A tyrosine on a helix of cytochrome c oxidase assembly factor 6 from Lipomyces, with tryptophans nearby and arginines around it, marks the site addressed here by a 72-residue minibinder. Every structure and outcome below is a model's prediction, and none has been tested experimentally.

Target: MAKLHSSEREDTQVVTRSEREKCWIARDKYFACLDKNRIMSVANQDSSMCANERSDVDSLCRQSWVDYFIQRRERNLQIDAMKRFRTQQAYDELEARESASREELRNKFVKR

Starting binder: NFKEIMLSILESNDPDEAMDIMVEVFLEYLKSASPKDREEMWKIMDKFHDKFEKADKEEAEEEEKKKKKKKQ

Here is the predicted structure of the unmutated complex.
């Protein structure tokens, strides 16, 4: 179980809102660069891709937050891809059922 | 369960410190979570993070308005 922290810890630096804002901005720039280059998985990409943006993130954000943001982005992209796949699958399935029903009705009218 | 742990951290800590702790605890619990538990944990964590980031941006905007007001 994680230890709960007191409000005044000597060696713990509380990140100010200004510092956090710089982190958020650096994160957004890095992710925009990844999006432009269509990078889904950070672990599988060339480390030189978006290196300047990544360096800013690493210097402005705590590492645990960097790990969290990257995992969250990857998960969200996977979810979005699955939603698009399932939506297309549902449309294909409905179209197939409608085509089968139309063919069944046509056969009844043609047969005597 | 995970949601109660997150709420306990929020109740026991300053909001800024709480989010750092919550992120660290989340990442640790995620390592051993089942696929079903991982999805639930992400949904819970996304809600806390979205609320925190939204509140943080609103506070930053208020600070900027105060600075402009002082620069008459």
């Amino acid at each position: 179980m994680a230890k709960l922290h007191s409000s005044e810890r000597e060696d713990t630096q509380v990140v100010t809102r200004s510092e956090r804002e710089k982190c958020w901005i650096a994160r957004d720039k890095y992710f925009a660069c990844l999006d432009k280059n269509r990078i889904m998985s950070v672990a599988n990409q060339d480390s030189s891709m978006c290196a300047n943006e990544r360096s800013d993130v690493d210097s402005l954000c705590r590492q645990s937050w960097v790990d969290y943001f990257i995992q969250r982005r990857e998960r969200n992209l996977q979810i979005d891809a699955m939603k698009r796949f399932r939506t297309q699958q549902a449309y294909d399935e409905l179209e197939a059922r409608e085509s089968a029903s139309r063919e069944e009705l046509r056969n009844k009218f043609v047969k005597r | 369960n995970f949601k109660e742990i997150m709420l306990s951290i929020l109740e026991s800590n300053d909001p800024d410190e709480a989010m750092d702790i919550m992120v660290e605890v989340f990442l640790e619990y995620l390592k051993s979570a089942s696929p079903k538990d991982r999805e639930e944990m992400w949904k819970i964590m996304d809600k806390f993070h979205d609320k925190f980031e939204k509140a943080d941006k609103e506070e930053a905007e208020e600070e900027e308005k105060k600075k402009k007001k002082k620069k008459q």

The binder meets the site with its second and third helices. Its Val23, Phe26, Leu27, Trp42, Met45 and His49 gather around that tyrosine, the target's Tyr68, while its acidic side chains pair with the arginines. All substitutions are in the binder, and each variant is compared with the parent sequence, the best design up to that point.

## Variant 1

F26Q/F52Y is predicted to weaken binding greatly, and the model cannot place the binder reliably. In the parent sequence, Phe26 rests on the target's Tyr68, and Phe52 on its Arg20, Trp24 and Trp65. Both substitutions add polar groups to these contacts, and either could be responsible.

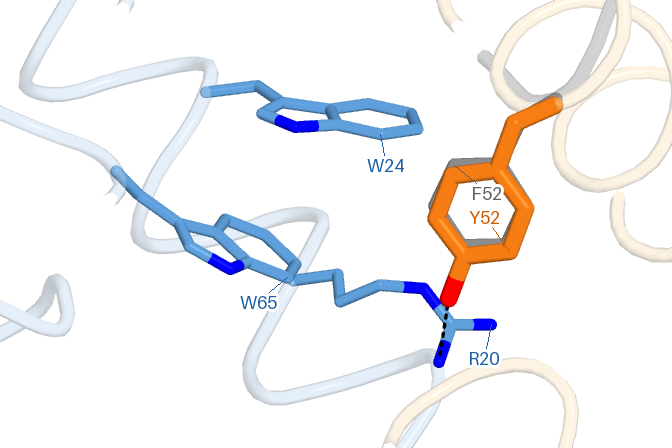
F52Y beside the target's Arg20, Trp24 and Trp65, with the old side chain gray, the new one orange and target residues blue. These views use one predicted model apiece and draw its polar contacts as dashes; only those that persist from model to model count as bonds in the text.

## Variant 2

L27Q/E53K comes out behind in the prediction. Position 27 trades packing against the target's Ser64 and Tyr68 for a hydrogen bond to its Gln71, perhaps a poor exchange. Lys53 still touches the target's Trp24 but cannot keep glutamate's salt bridge to Arg27. The binder's His49 also loses its contact with Tyr68.

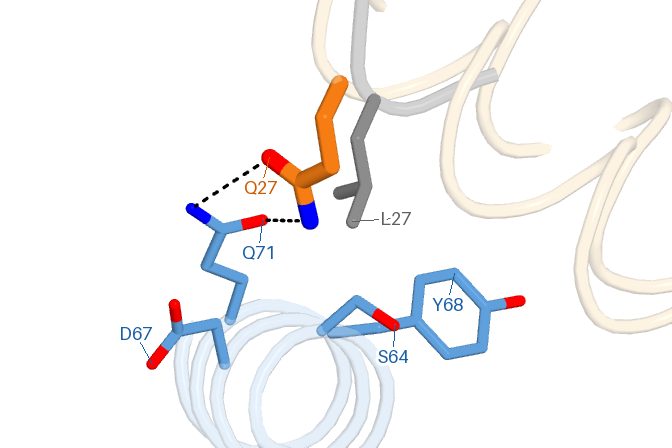
L27Q with the target's Ser64, Asp67, Tyr68 and Gln71.

## Variant 3

With E39D/D46P/F52W, predicted binding is essentially unchanged, and the parent sequence stays. Asp39 keeps the salt bridge to the target's Arg75, while Pro46 gives one up. Trp52 covers the same target residues as phenylalanine, so there appears to be room for a larger ring.

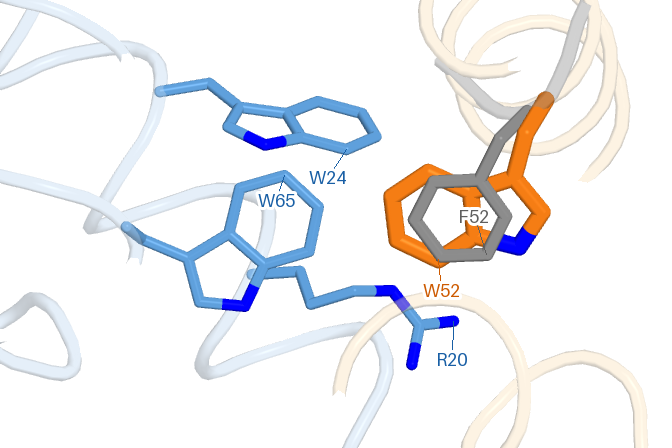
F52W against the target's Arg20, Trp24 and Trp65.

## Variant 4

I21Y/M45W is strongly disfavored by the calculation, which finds no dependable complex. Ile21 has no stable contact with the target, whereas Met45 lies against its Tyr68. A rigid indole may not fit where flexible methionine does, though Tyr21 could also disturb the binder's fold.

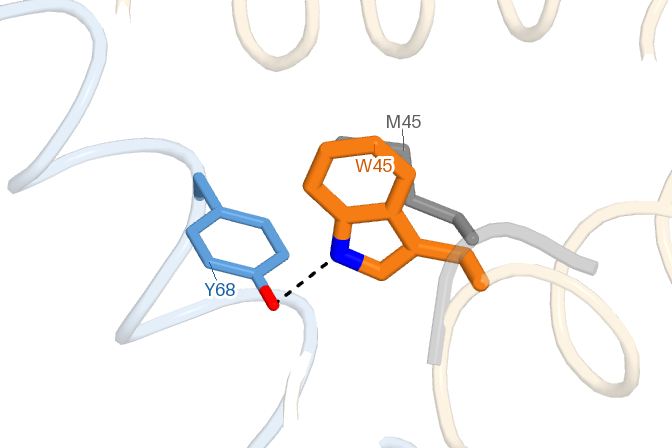
M45W next to the target's Tyr68.

## Variant 5

Y29F/E53R draws level in the prediction and is not kept. Position 29 stays out of the interface. Arg53 preserves packing on the target's Trp24 but sets a positive charge near its Arg27. The lost salt bridge therefore seems dispensable, which points toward Gln27 as the liability in variant 2.

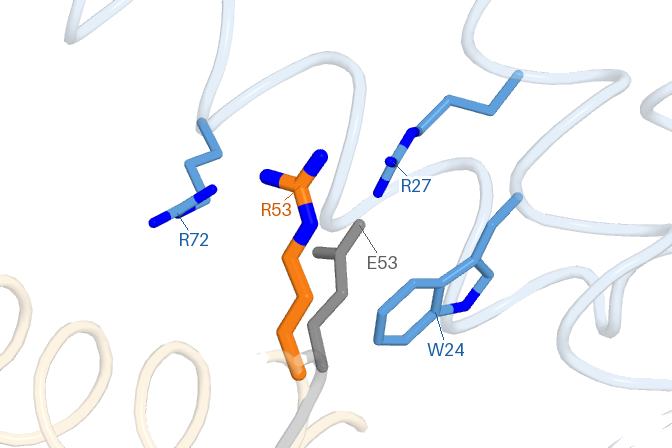
E53R with the target's Trp24, Arg27 and Arg72.

## Variant 6

M19Q/H49Y is predicted to strengthen binding and becomes the parent sequence. Tyr49 keeps histidine's packing on the target's Trp24, Tyr68, Phe69 and Arg72, reaches Trp65 too, and hydrogen-bonds to Arg27 in place of Arg72. Gln19 holds Trp65 and adds the target's Arg20, while the binder's Phe52 withdraws from Arg20 and Trp24. The larger ring plausibly fills this aromatic patch better, but either substitution may contribute.

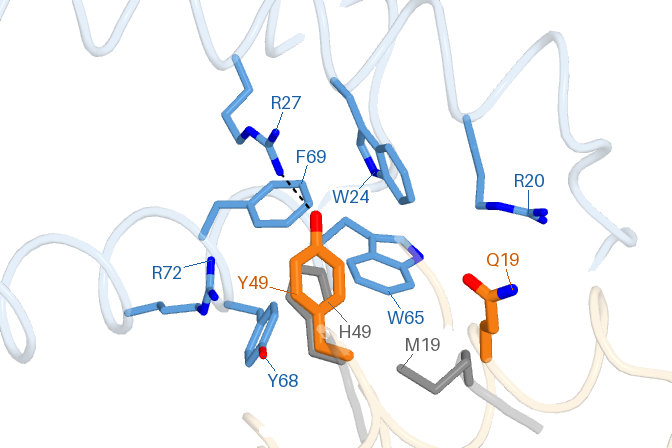
H49Y and M19Q among the target's Arg20, Trp24, Arg27, Trp65, Tyr68, Phe69 and Arg72.

## Variant 7

E17H/D46Q is less likely to bind, by the model. His17 touches the target's Val14 as glutamate does. In the new parent sequence, Asp46 forms salt bridges with the target's Arg72 and Arg75; Gln46 instead packs against Arg72 and hydrogen-bonds to Arg75 and Asn76. Removing two negative charges may be costly opposite so many arginines.

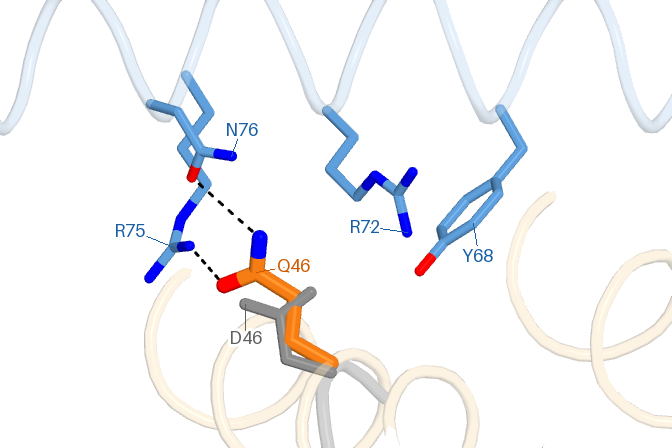
D46Q with the target's Tyr68, Arg72, Arg75 and Asn76.

## Variant 8

E39L/M45L falls far behind in the prediction. Leu39 forfeits the salt bridge to the target's Arg75 and gains nothing in return. Leu45 still meets the target's Tyr68, though its branched shape may fit less well than methionine's. The two effects cannot be separated here.

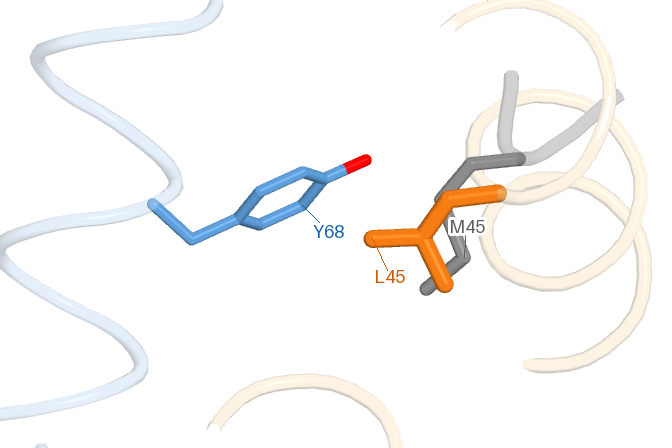
M45L beside the target's Tyr68.

## Variant 9

For E24K/M45H, predicted binding is sharply reduced, with no trustworthy binding mode. Replacing Glu24 should relieve repulsion from the target's Asp11, so suspicion falls on His45, which puts a polar ring where methionine lies against the target's Tyr68.

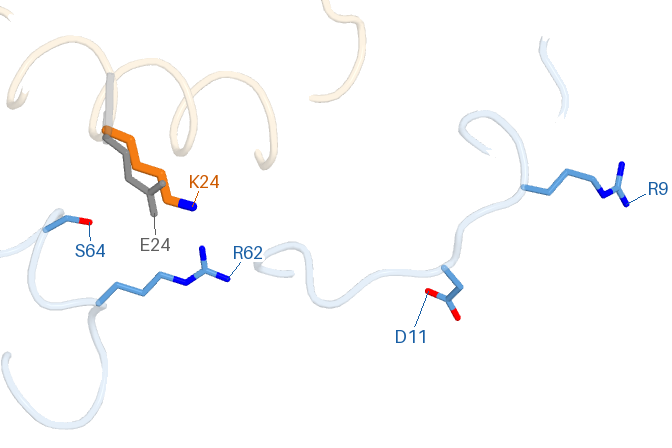
E24K near the target's Arg9, Asp11, Arg62 and Ser64.

## Variant 10

V23A/A60R is much less likely to bind, according to the model. Ala23 still touches the target's Ser64 and Trp65 but no longer reaches Tyr68. Arg60 gains packing on the target's Arg17 and a salt bridge to its Glu21. A gap at the center may outweigh these additions at the edge.

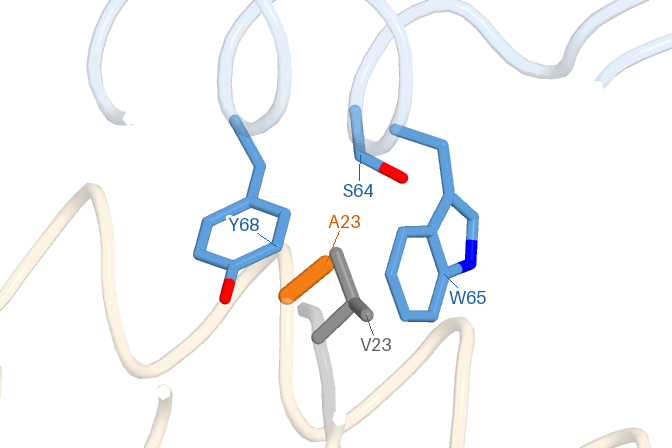
V23A with the target's Ser64, Trp65 and Tyr68.

## Variant 11

The calculation heavily disfavors F52V/E53D. Val52 picks up the target's Arg20, but the shorter Asp53 reaches neither its Trp24 nor its Arg27. The binder's Asp56 also leaves Trp24, and its Asp50 loses the salt bridge to Arg72. Shrinking both side chains probably loosens this stretch of the third helix.

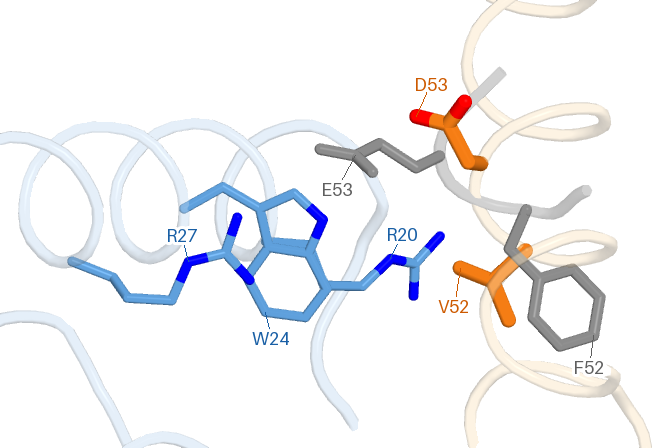
E53D and F52V facing the target's Arg20, Trp24 and Arg27.

## Variant 12

K3E/V23I leaves predicted binding about where it was and is not adopted. Position 3, on the first helix, makes no lasting target contact. Ile23 packs against the target's Ser64, Trp65 and Tyr68 just as valine does, so an extra carbon seems to be tolerated.

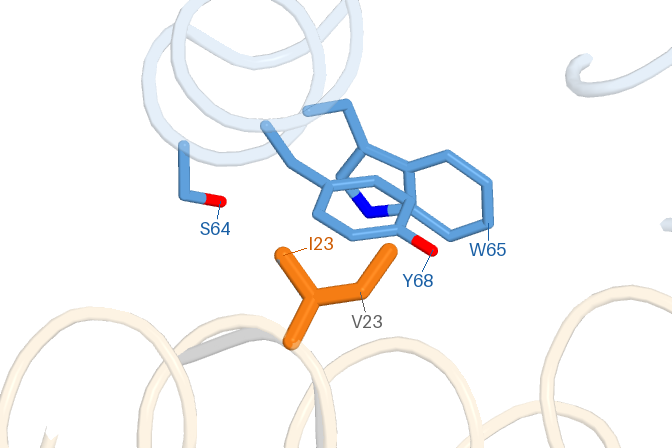
V23I against the target's Ser64, Trp65 and Tyr68.

## Variant 13

S8K/V23I/M45L is predicted to weaken binding severely, and no convincing complex emerges. Ser8 lies outside the interface, and Ile23 was tolerated in variant 12. That leaves Leu45, beside the target's Tyr68, as the likeliest cause, although it is never tested alone.

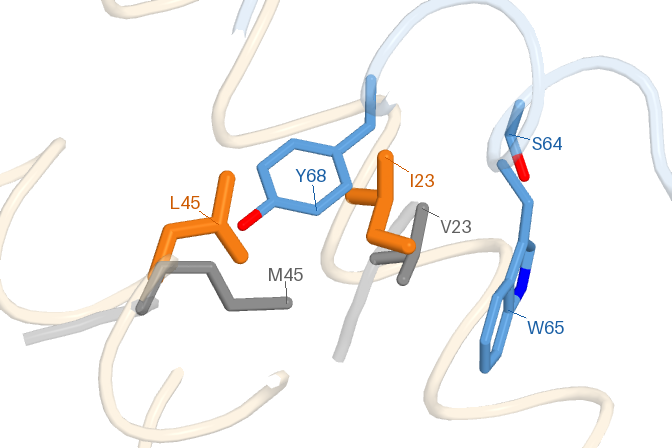
V23I and M45L with the target's Ser64, Trp65 and Tyr68.

## Variant 14

W42D/E63Q comes out far behind, with the binder's placement left uncertain. Trp42 spreads across the target's Tyr68, Gln71, Arg72 and Arg75, a surface that a small aspartate could hardly cover despite its complementary charge. Gln63 also removes the charge that pairs with the target's Arg17.

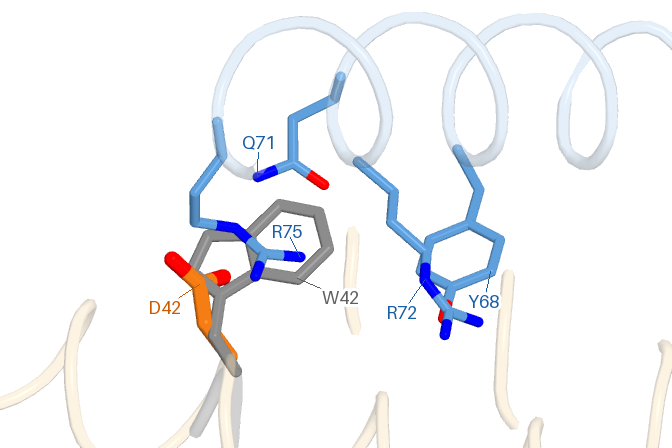
W42D with the target's Tyr68, Gln71, Arg72 and Arg75.

## Variant 15

Predicted binding is reduced by F26L/E63S. Leu26 still touches the target's Tyr68, but without an aromatic face, and Ser63 loses the salt bridge to the target's Arg17. Either change could account for the decline.

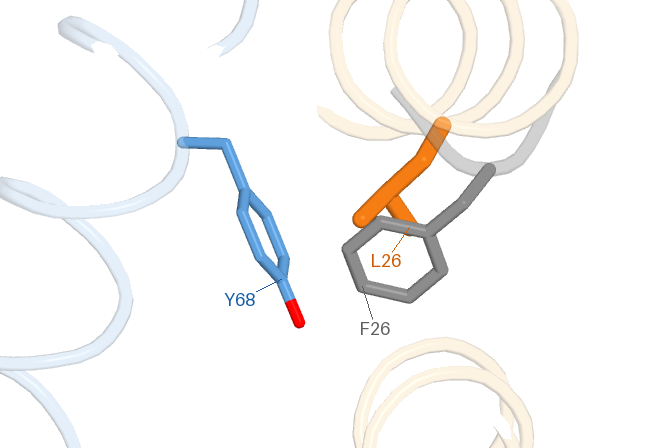
F26L next to the target's Tyr68.

## Variant 16

V23I/D46N/K54A makes no appreciable difference in the calculation, so the parent sequence stands. Ile23 keeps valine's contacts, and position 54 has none. Asn46 exchanges its salt bridges for packing on the target's Arg72 and a hydrogen bond to its Tyr68, suggesting that this position can do without a charge.

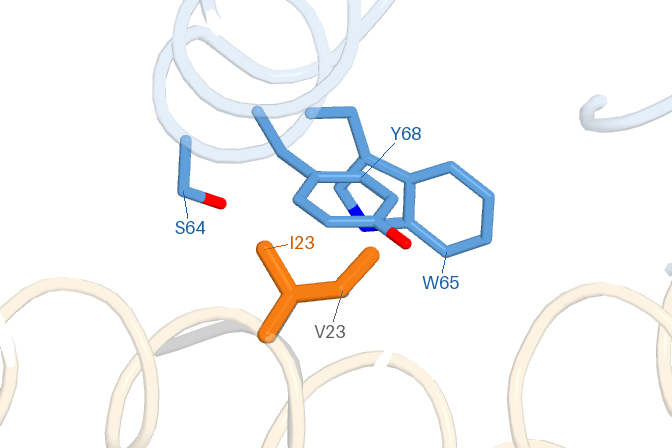
V23I among the target's Ser64, Trp65 and Tyr68.

## Variant 17

E17W/D46E is disfavored by the calculation. Trp17 loses touch with the target's Val14, and Glu46 pairs with its Arg75 but no longer with Arg72. The binder's Gln19 and Asp20 both let go of the target's Trp65. As in variant 7, a longer residue at 46 is confounded with the loss of Glu17.

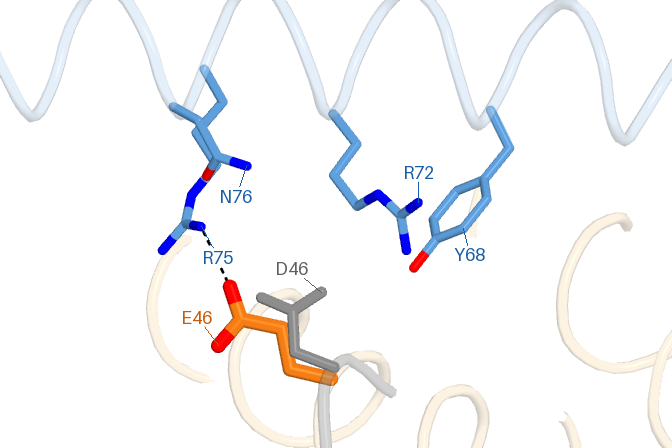
D46E with the target's Tyr68, Arg72, Arg75 and Asn76.

## Variant 18

V23I/E24K/D46T comes out ahead in the prediction and is the new parent sequence. Ile23 retains valine's contacts, and Thr46 packs against the target's Arg72 without a salt bridge. Lys24 removes the repulsion from the target's Asp11 but sits near its positive Arg62. The binder's Tyr49 loses its contacts with Arg27 and Arg72. Since earlier Ile23 variants gave no gain, Lys24 or Thr46 may be responsible, though the contacts do not show how.

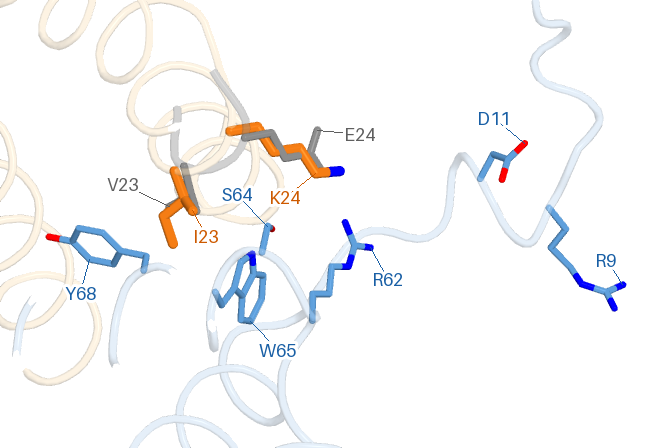
V23I and E24K with the target's Arg9, Asp11, Arg62, Ser64, Trp65 and Tyr68.

## Variant 19

With S8E/E39D, predicted binding is improved, and both substitutions are kept. Asp39 makes the same salt bridge to the target's Arg75 as glutamate, and Glu8 stays clear of the interface. Extra negative charge may suit the arginine-rich site, but no new contact explains the gain.

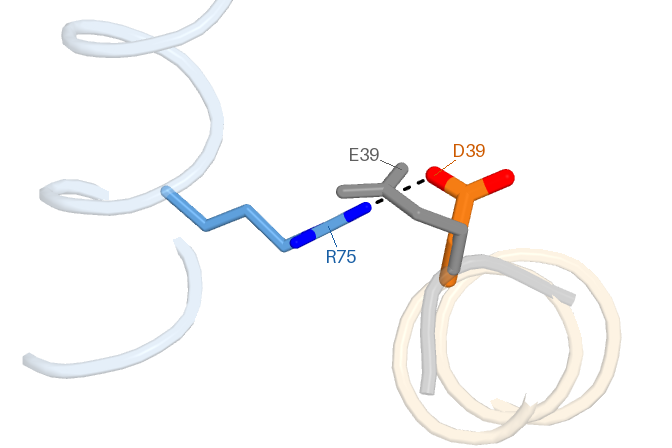
E39D beside the target's Arg75.

## The resulting design

Variant 19 is the best overall, carrying S8E/M19Q/V23I/E24K/E39D/D46T/H49Y. It is predicted to bind much better than the starting design, with a confidently modelled interface.

Final binder: NFKEIMLEILESNDPDEAQDIMIKVFLEYLKSASPKDRDEMWKIMTKFYDKFEKADKEEAEEEEKKKKKKKQ

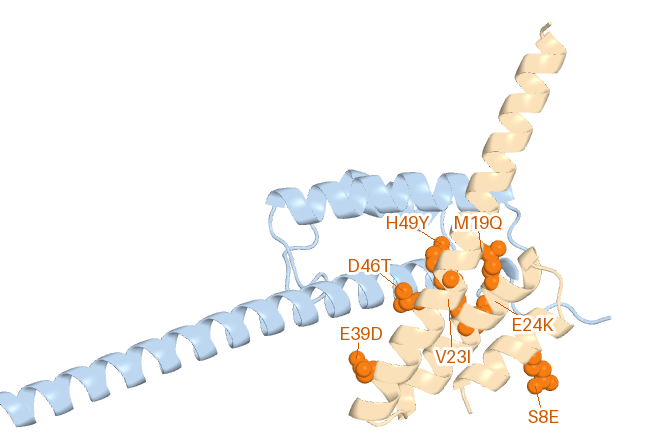
The final complex, with the target pale blue, the binder pale orange and side chains that differ from the start as orange spheres.

## What the target wants

The predictions favor a close-fitting, largely nonpolar shell around the target's Tyr68: valine or isoleucine at binder position 23, phenylalanine at 26, leucine at 27, tryptophan at 42 and methionine at 45. Tyrosine at 49, introduced with glutamine at 19, extends this shell over the target's Trp65 and Phe69. Position 53 seems to need enough length to reach the target's Trp24 more than a particular charge, and a compact threonine suits 46.

Around this core, the favored design uses acidic residues at 16, 20, 39, 50, 56, 59 and 63 to meet the target's arginines. The changes to avoid, by the model, are shrinking the side chains around Tyr68, swapping their nonpolar packing for polar groups, and replacing Met45, which fared very poorly in every variant that tried it. Because substitutions always came in groups, these preferences remain inferences.